# A nanobody at the active-site face of thioredoxin

Our starting design is a nanobody directed at thioredoxin, a small protein that reduces disulfide bonds.

Starting nanobody: QLQLVESGGGLVQAGGSMRLSCAASGSIINYVMGWHRQAPGKQRELVAAIFDDDTAYDDSVKGRFTISRDNTKNTVYLQMNSLKVEDTAVYYCARYDPTAAKPPYWGQGTQVTVSS

Thioredoxin target: MLVHPVKDETFREEVLNHNLPVLVDFWAPWCGPCRMVSSIVDQVAEEYAASIKVVKVNTDENPSTASEYGIRSIPTLMIFKDGQRVDTVIGAVPRTTLSNTLSKYIK

A model of the two together, with the target as the first chain:
Amino acid sequence: MLVHPVKDETFREEVLNHNLPVLVDFWAPWCGPCRMVSSIVDQVAEEYAASIKVVKVNTDENPSTASEYGIRSIPTLMIFKDGQRVDTVIGAVPRTTLSNTLSKYIK
Amino acid sequence: QLQLVESGGGLVQAGGSMRLSCAASGSIINYVMGWHRQAPGKQRELVAAIFDDDTAYDDSVKGRFTISRDNTKNTVYLQMNSLKVEDTAVYYCARYDPTAAKPPYWGQGTQVTVSS
Repeated sequence: MLVHPVKDETFREEVLNHNLPVLVDFWAPWCGPCRMVSSIVDQVAEEYAASIKVVKVNTDENPSTASEYGIRSIPTLMIFKDGQRVDTVIGAVPRTTLSNTLSKYIK
Repeated sequence: QLQLVESGGGLVQAGGSMRLSCAASGSIINYVMGWHRQAPGKQRELVAAIFDDDTAYDDSVKGRFTISRDNTKNTVYLQMNSLKVEDTAVYYCARYDPTAAKPPYWGQGTQVTVSS
């Protein structure tokens, strides 16, 4: 799959130092809705493969990144561009909502 | 308080088909709905989930099970085809808070037994 895990120690290089917009999926194994969002994110990663990078962060295993970005609930999706967080989507949302949000940063 | 009522379970031969229904006493719009199952001596596991038009499945049921919903009836369905003995379990319907801030609502479950 195009979506790979990122850890606290690799977040800066994988997300902040990347030259395309990066969609970050914050999730945890205990989170029922995260399973649905992960499926949507996989589809989006395939659809936009040339235009964005997609990664996931397990918040149970990576508490420093979760704390730094104020993750208080999951699933949470964040979009980074040029090393800056440019958007946040909290909770499970339809695929069309995610696609519309992403389109703001890839055109 | 939301109530979820599963129906449609029973005994079926391996290779057969069965459709489960989950009737909700309130709206299912804007919620993640899911089917879980629990076999004897095992933990309850997610089988399928649906949100809006998007679906997700456990790998063990991909291509055999289909989750769907009718928002006007506040009902979620699980169509189970090509059933196997290992599909034998109590099947539970769940409605999840989208942010996981609240615990899910669970139905009482319906028994599915697949005989060889």

Residues are numbered sequentially along each chain, without an antibody scheme. Every structure and outcome here is a computed prediction, with no laboratory measurement behind it.

In the nanobody's CDR2 loop, Phe51 lies against target Met36, Ala92, Val93 and Pro94, while Asp54 meets target Ile40 and hydrogen-bonds to the backbone of target Arg95. Nearby, binder Asp58 forms a salt bridge with target Arg35. Val32 in CDR1 joins Tyr96 and Ala100 in CDR3 around target Pro33, and binder Pro98 shares a backbone hydrogen bond with target Ala92.

Each round makes replacements in the incumbent, the best design so far, and compares the variant with it.

## CDR3 and CDR2 across the target's face

Problem 1. With arginine in place of Tyr96, how does the nanobody bind compared with the incumbent?

Solution. It is predicted to bind more weakly. Tyrosine rests on target Gly32 and Pro33, whereas the arginine variant cannot be placed reliably. A flat ring probably covers that uncharged surface better than a flexible, charged chain.

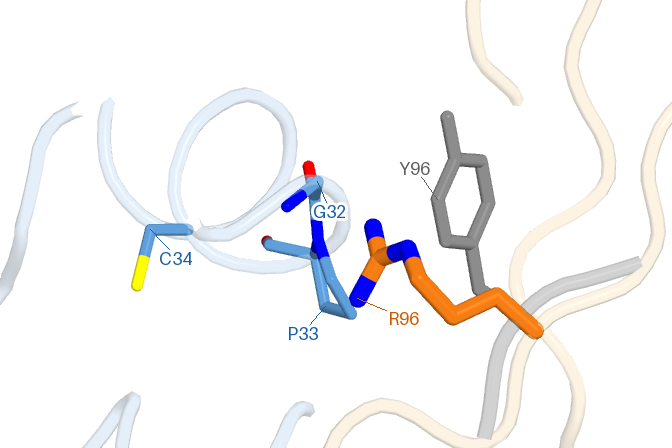
Arginine (orange) in place of Tyr96 (gray), overlaid on the earlier pose beside target Gly32, Pro33 and Cys34 (blue). Each close-up shows one of several predicted models, with close polar atoms joined by dashes; a bond that most other predictions lack is treated as absent in the text.

Problem 2. Is glycine in place of Asp52 predicted to be an improvement?

Solution. No, it is roughly equal, so the incumbent stays. Aspartate touches target Pro94 and glycine makes no consistent contact, suggesting that this side chain contributes little.

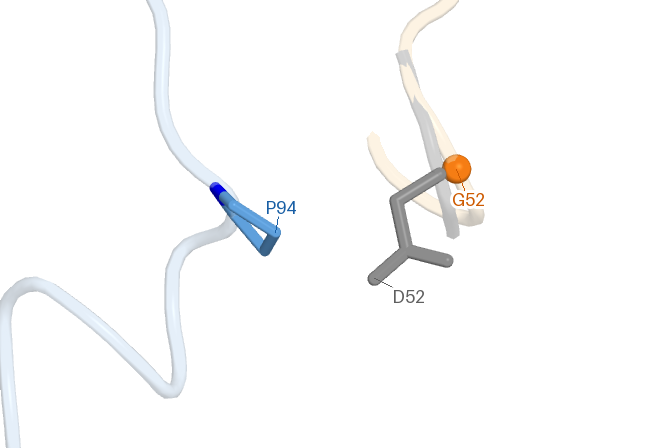
Glycine in place of Asp52, near target Pro94.

Problem 3. Does leucine in place of Thr99 disrupt association with the target?

Solution. Yes, predicted association suffers. Threonine only grazes target Ser73, Ile74, Pro75, Ile90 and Gly91, and with leucine the pose becomes uncertain. The space among them may be too small for leucine.

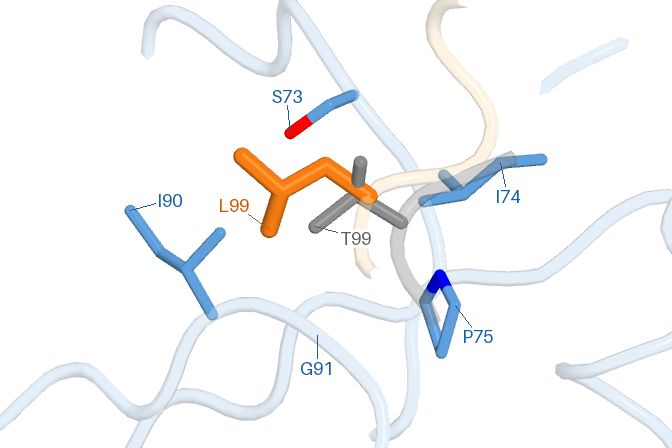
Leucine in place of Thr99, among target Ser73, Ile74, Pro75, Ile90 and Gly91.

Problem 4. How does binding compare with methionine in place of Ile50 and phenylalanine in place of Ala100?

Solution. Predicted binding is weaker. Ile50 brushes target Met36 and Ala100 sits against target Pro33, but the variant has no dependable pose. This round cannot separate the two effects.

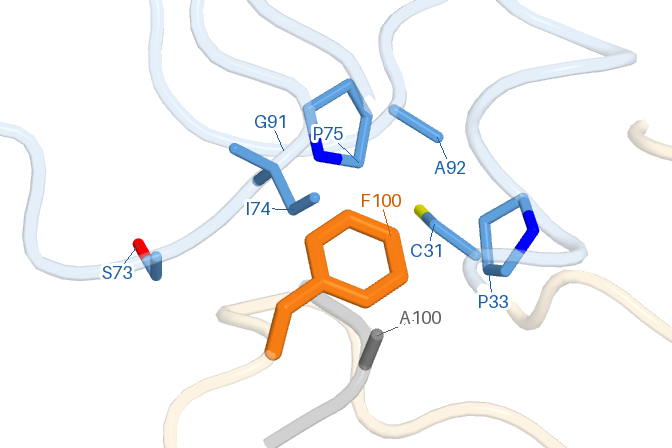
Phenylalanine in place of Ala100, with target residues including Cys31, Pro33 and Ile74.

Problem 5. Does glutamate in place of Asp54, together with arginine in place of Tyr96, improve on the incumbent?

Solution. No, the prediction is a step backward. Asp54's hydrogen bond to target Arg95 and Tyr96's contact with target Gly32 and Pro33 give way to an uncertain arrangement. Arginine already hurts alone, so glutamate's share is unclear.

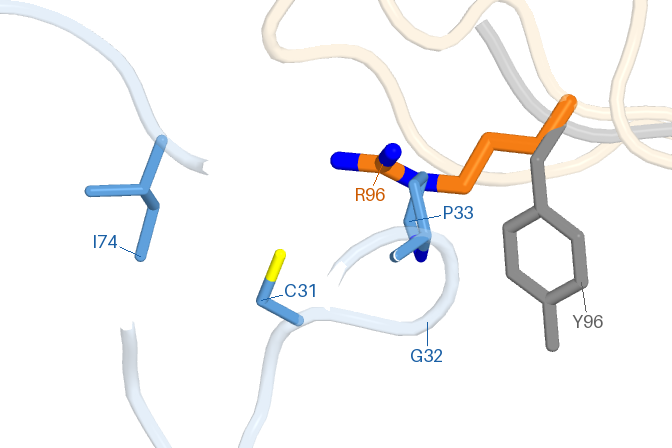
Arginine in place of Tyr96, overlaid on the earlier pose beside target Cys31, Gly32, Pro33 and Ile74.

Problem 6. Does phenylalanine in place of Ala100, by itself, disrupt association?

Solution. Yes, modelled association is disrupted. Alanine fits against target Pro33, while phenylalanine leaves the nanobody without a trustworthy placement. The ring is probably too bulky, which could also explain round 4.

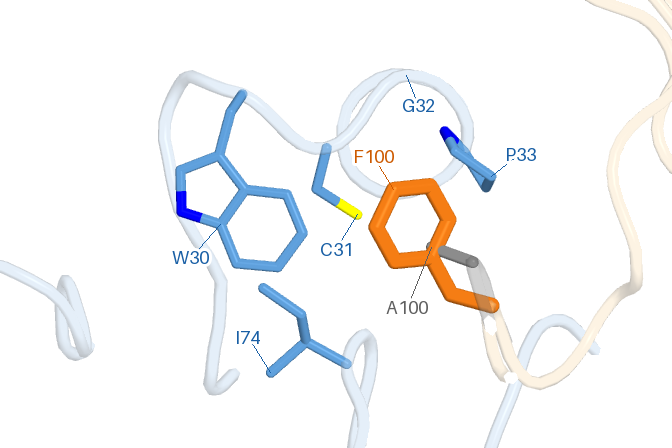
Phenylalanine in place of Ala100, near target Trp30, Cys31, Gly32, Pro33 and Ile74.

Problem 7. How does the nanobody bind with phenylalanine in place of Asp52?

Solution. It is expected to bind much as the incumbent does, and aspartate stays. Both side chains touch target Pro94. Since glycine, an acid and an aromatic ring fare alike, this position appears permissive.

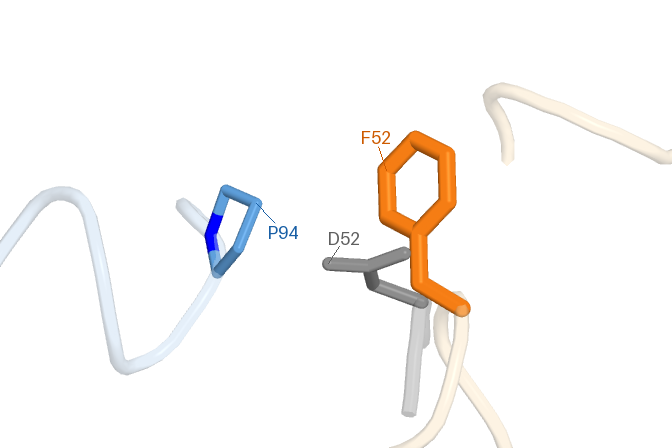
Phenylalanine in place of Asp52, beside target Pro94.

## CDR3 among the target's loops

Problem 8. Is serine in place of Asp97, together with leucine in place of Pro98, an improvement?

Solution. Yes, an improvement is predicted, and the pair enters the incumbent. Serine, like aspartate, only skims target Pro33. Leucine keeps the backbone hydrogen bond with target Ala92 and also packs against that residue. Elsewhere, binder Val32, Thr99 and Ala100 gain contacts with target Met36, Ser73 and Trp30, respectively. The loop seems better seated, though neither replacement can yet take the credit.

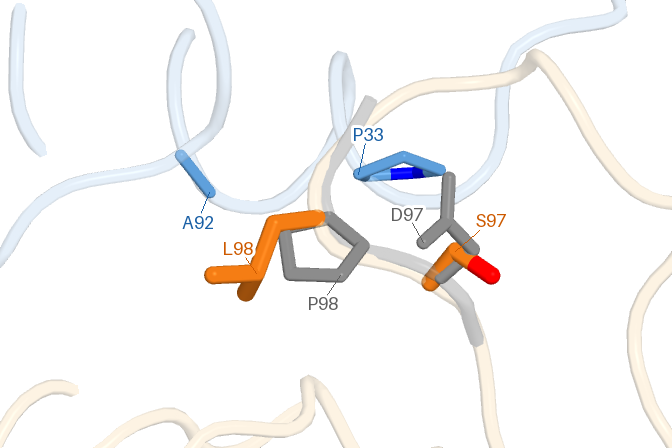
Serine in place of Asp97 and leucine in place of Pro98, with target Pro33 and Ala92.

Problem 9. Does tyrosine in place of Leu98 disrupt association?

Solution. Yes, severely, according to the prediction. Leucine both nestles against target Ala92 and bonds to its backbone, but tyrosine yields no reliable pose. Its long, rigid ring may not fit here.

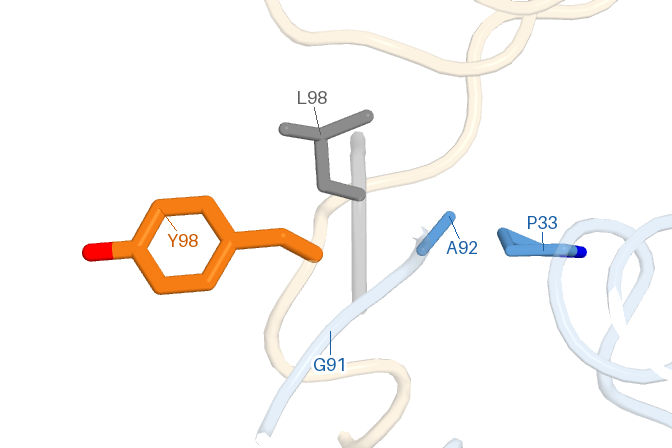
Tyrosine in place of Leu98, near target Pro33, Gly91 and Ala92.

Problem 10. In this incumbent, how does leucine in place of Thr99 affect binding?

Solution. Predicted binding is far weaker. Threonine now rests against target Ser73, and leucine again makes the placement doubtful. The neighboring replacements apparently open no room for it.

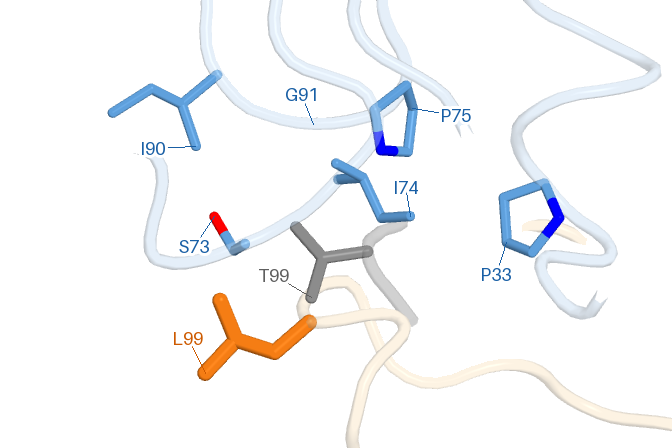
Leucine in place of Thr99, with target residues including Ser73, Pro75 and Ile90.

Problem 11. Is aspartate in place of Ser97 predicted to be an improvement?

Solution. Yes, and it is carried forward. Either residue scarcely reaches target Pro33, so these contacts do not explain the gain. The new incumbent differs from the start only at Leu98, which isolates leucine as the helpful replacement in round 8, probably through its added nonpolar packing.

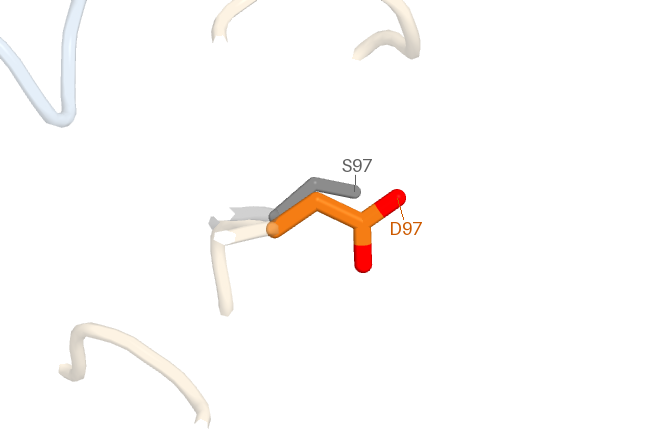
Aspartate in place of Ser97, with no target residue close enough to draw.

Problem 12. Does glycine in place of Ala100 disrupt association?

Solution. Yes, the computed loss is large. In the incumbent, alanine contacts target Trp30 and Cys31 and shares a backbone hydrogen bond with target Ile74. Glycine keeps only the bond, and binder Val32 also loses target Met36. Alanine's methyl group seems to fill a small hollow, and glycine may loosen the loop too.

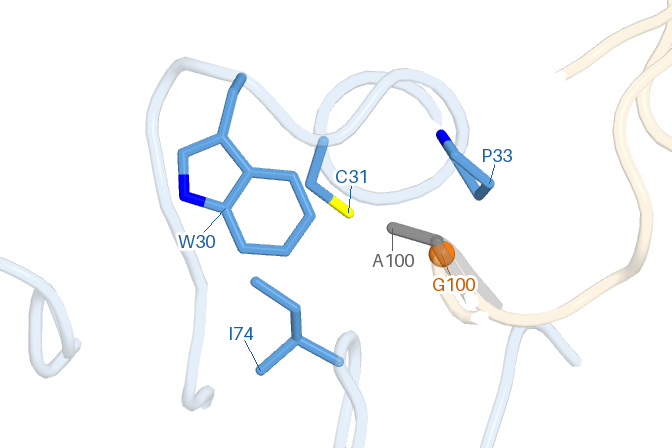
Glycine in place of Ala100, near target Trp30, Cys31, Pro33 and Ile74.

## The Met36 patch and the loops beside it

Problem 13. With leucine in place of Phe51, how does binding compare with the incumbent's?

Solution. It is predicted to be tighter, making this the incumbent. Both residues contact target Met36, Ala92, Val93 and Pro94, so the partners alone do not explain the difference. Perhaps a smaller, aliphatic side chain settles more comfortably into this hydrophobic patch.

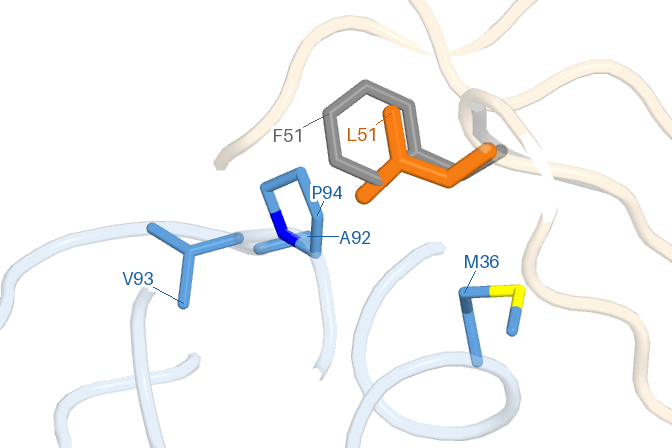
Leucine in place of Phe51, against target Met36, Ala92, Val93 and Pro94.

Problem 14. Is arginine in place of Tyr96 an improvement in this setting?

Solution. No, it is predicted to be a large step backward. Arginine reaches target Gly32 but loses tyrosine's contact with target Pro33. Aromatic rings often stack well on proline, a plausible reason for the preference.

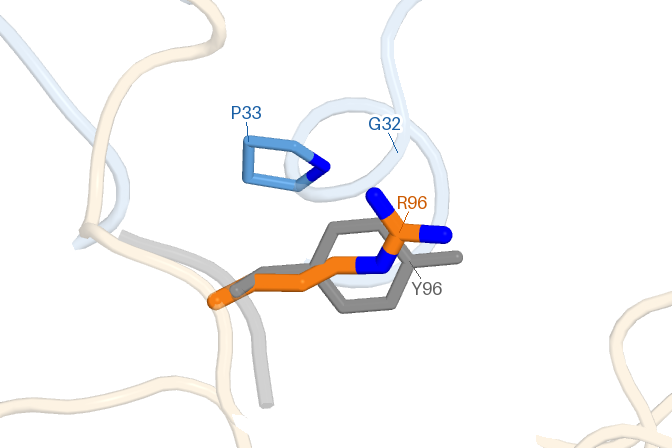
Arginine in place of Tyr96, beside target Gly32 and Pro33.

Problem 15. Does methionine in place of Thr99 disrupt association?

Solution. Yes, modelled association is much poorer. Methionine keeps threonine's contact with target Ser73 and even adds target Ile90, so more contact need not help. Like leucine, it may crowd a site suited to something small and polar.

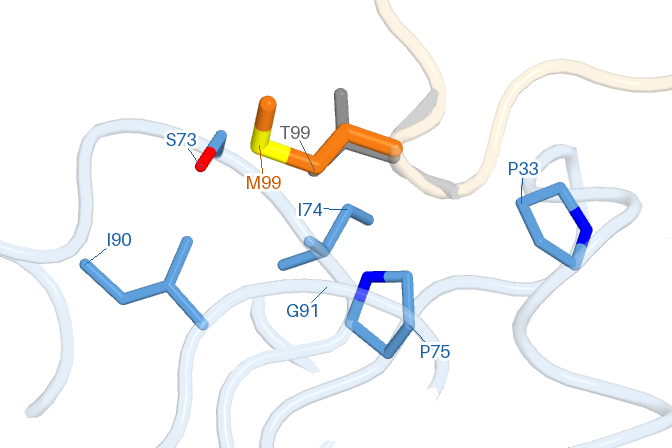
Methionine in place of Thr99, with target residues including Ser73, Pro75 and Ile90.

Problem 16. How does the nanobody bind with only glutamate in place of Asp54?

Solution. It is expected to bind far more weakly. Aspartate lies against target Ile40, Pro94 and Arg95 and hydrogen-bonds to that arginine's backbone, while glutamate gives no convincing pose. The charge is unchanged, so the extra length probably spoils the fit.

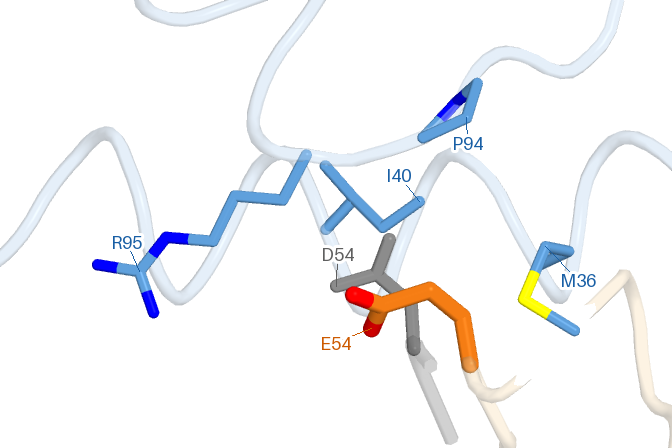
Glutamate in place of Asp54, near target Met36, Ile40, Pro94 and Arg95.

Problem 17. Is tyrosine in place of Leu51 predicted to improve on the incumbent?

Solution. No, it is a step backward. The partners remain target Met36, Ala92, Val93 and Pro94 and offer no direct explanation. Leucine outranks both aromatic residues tried, suggesting that the patch prefers less bulk.

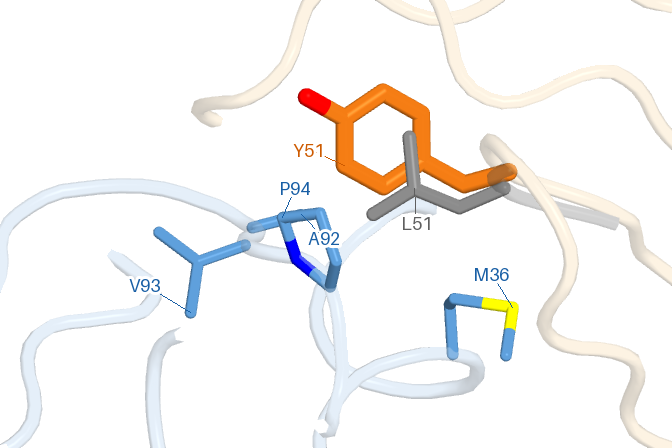
Tyrosine in place of Leu51, against target Met36, Ala92, Val93 and Pro94.

Problem 18. With Leu51 present, does glycine in place of Ala100 disrupt association?

Solution. Yes, predicted association weakens. The backbone bond to target Ile74 survives, but alanine's contacts with target Trp30, Cys31 and Pro33 disappear. With glycine and phenylalanine both faring worse, the site appears to want a small side chain.

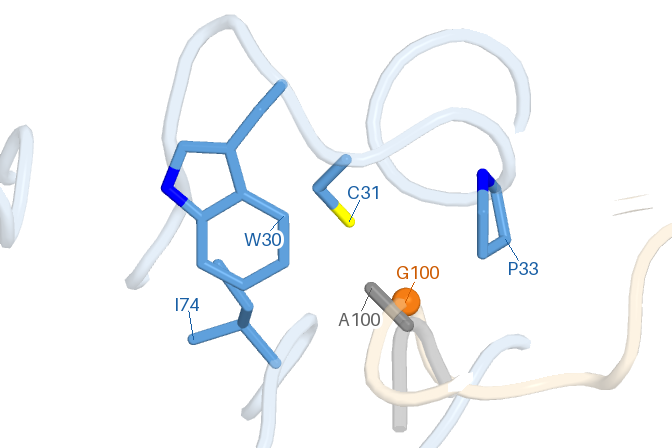
Glycine in place of Ala100, beside target Trp30, Cys31, Pro33 and Ile74.

Problem 19. How does binding compare with tyrosine in place of Ile50 and glutamate in place of Asp54?

Solution. Computed binding is far weaker. Ile50 hardly meets target Met36, Asp54 bonds to the backbone of target Arg95, and replacing both leaves the pose unresolved. Glutamate alone causes a large loss, so tyrosine's effect is unknown.

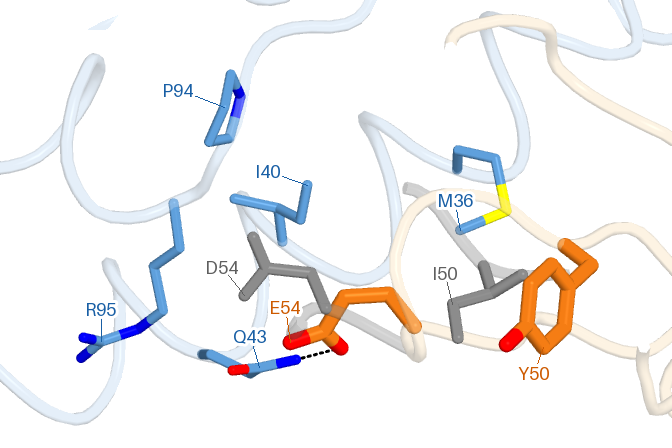
Tyrosine in place of Ile50 and glutamate in place of Asp54, near target Met36, Ile40, Gln43, Pro94 and Arg95.

## The whole interface

The best design of the series is: QLQLVESGGGLVQAGGSMRLSCAASGSIINYVMGWHRQAPGKQRELVAAILDDDTAYDDSVKGRFTISRDNTKNTVYLQMNSLKVEDTAVYYCARYDLTAAKPPYWGQGTQVTVSS

It carries leucine in place of both Phe51 and Pro98. It ranks far above the start, and its interface is predicted with confidence.

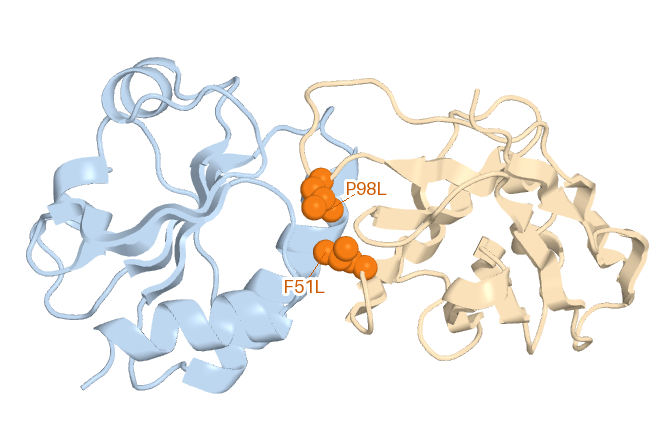
The final complex, with thioredoxin pale blue, the nanobody pale orange, and the side chains that differ from the start as orange spheres.

What, then, does thioredoxin want from a binder? The predictions favor medium-sized aliphatic side chains on its hydrophobic surface: Leu51 on target Met36, Ala92, Val93 and Pro94, and Leu98 on target Ala92. They favor Tyr96's ring over target Gly32 and Pro33, and the short Asp54 at the backbone of target Arg95.

In CDR3 they prefer a compact Thr99 beside target Ser73 and Ala100 against target Trp30, Cys31 and Pro33, with backbone hydrogen bonds tying the loop to target Ile74 and Ala92. Aspartate outranks serine at binder position 97 for unclear reasons, while position 52 tolerates very different residues.

The replacements to avoid, on these predictions, are aromatic rings at binder positions 51, 98 and 100, longer side chains at 54 and 99, arginine at 96, and glycine at 100.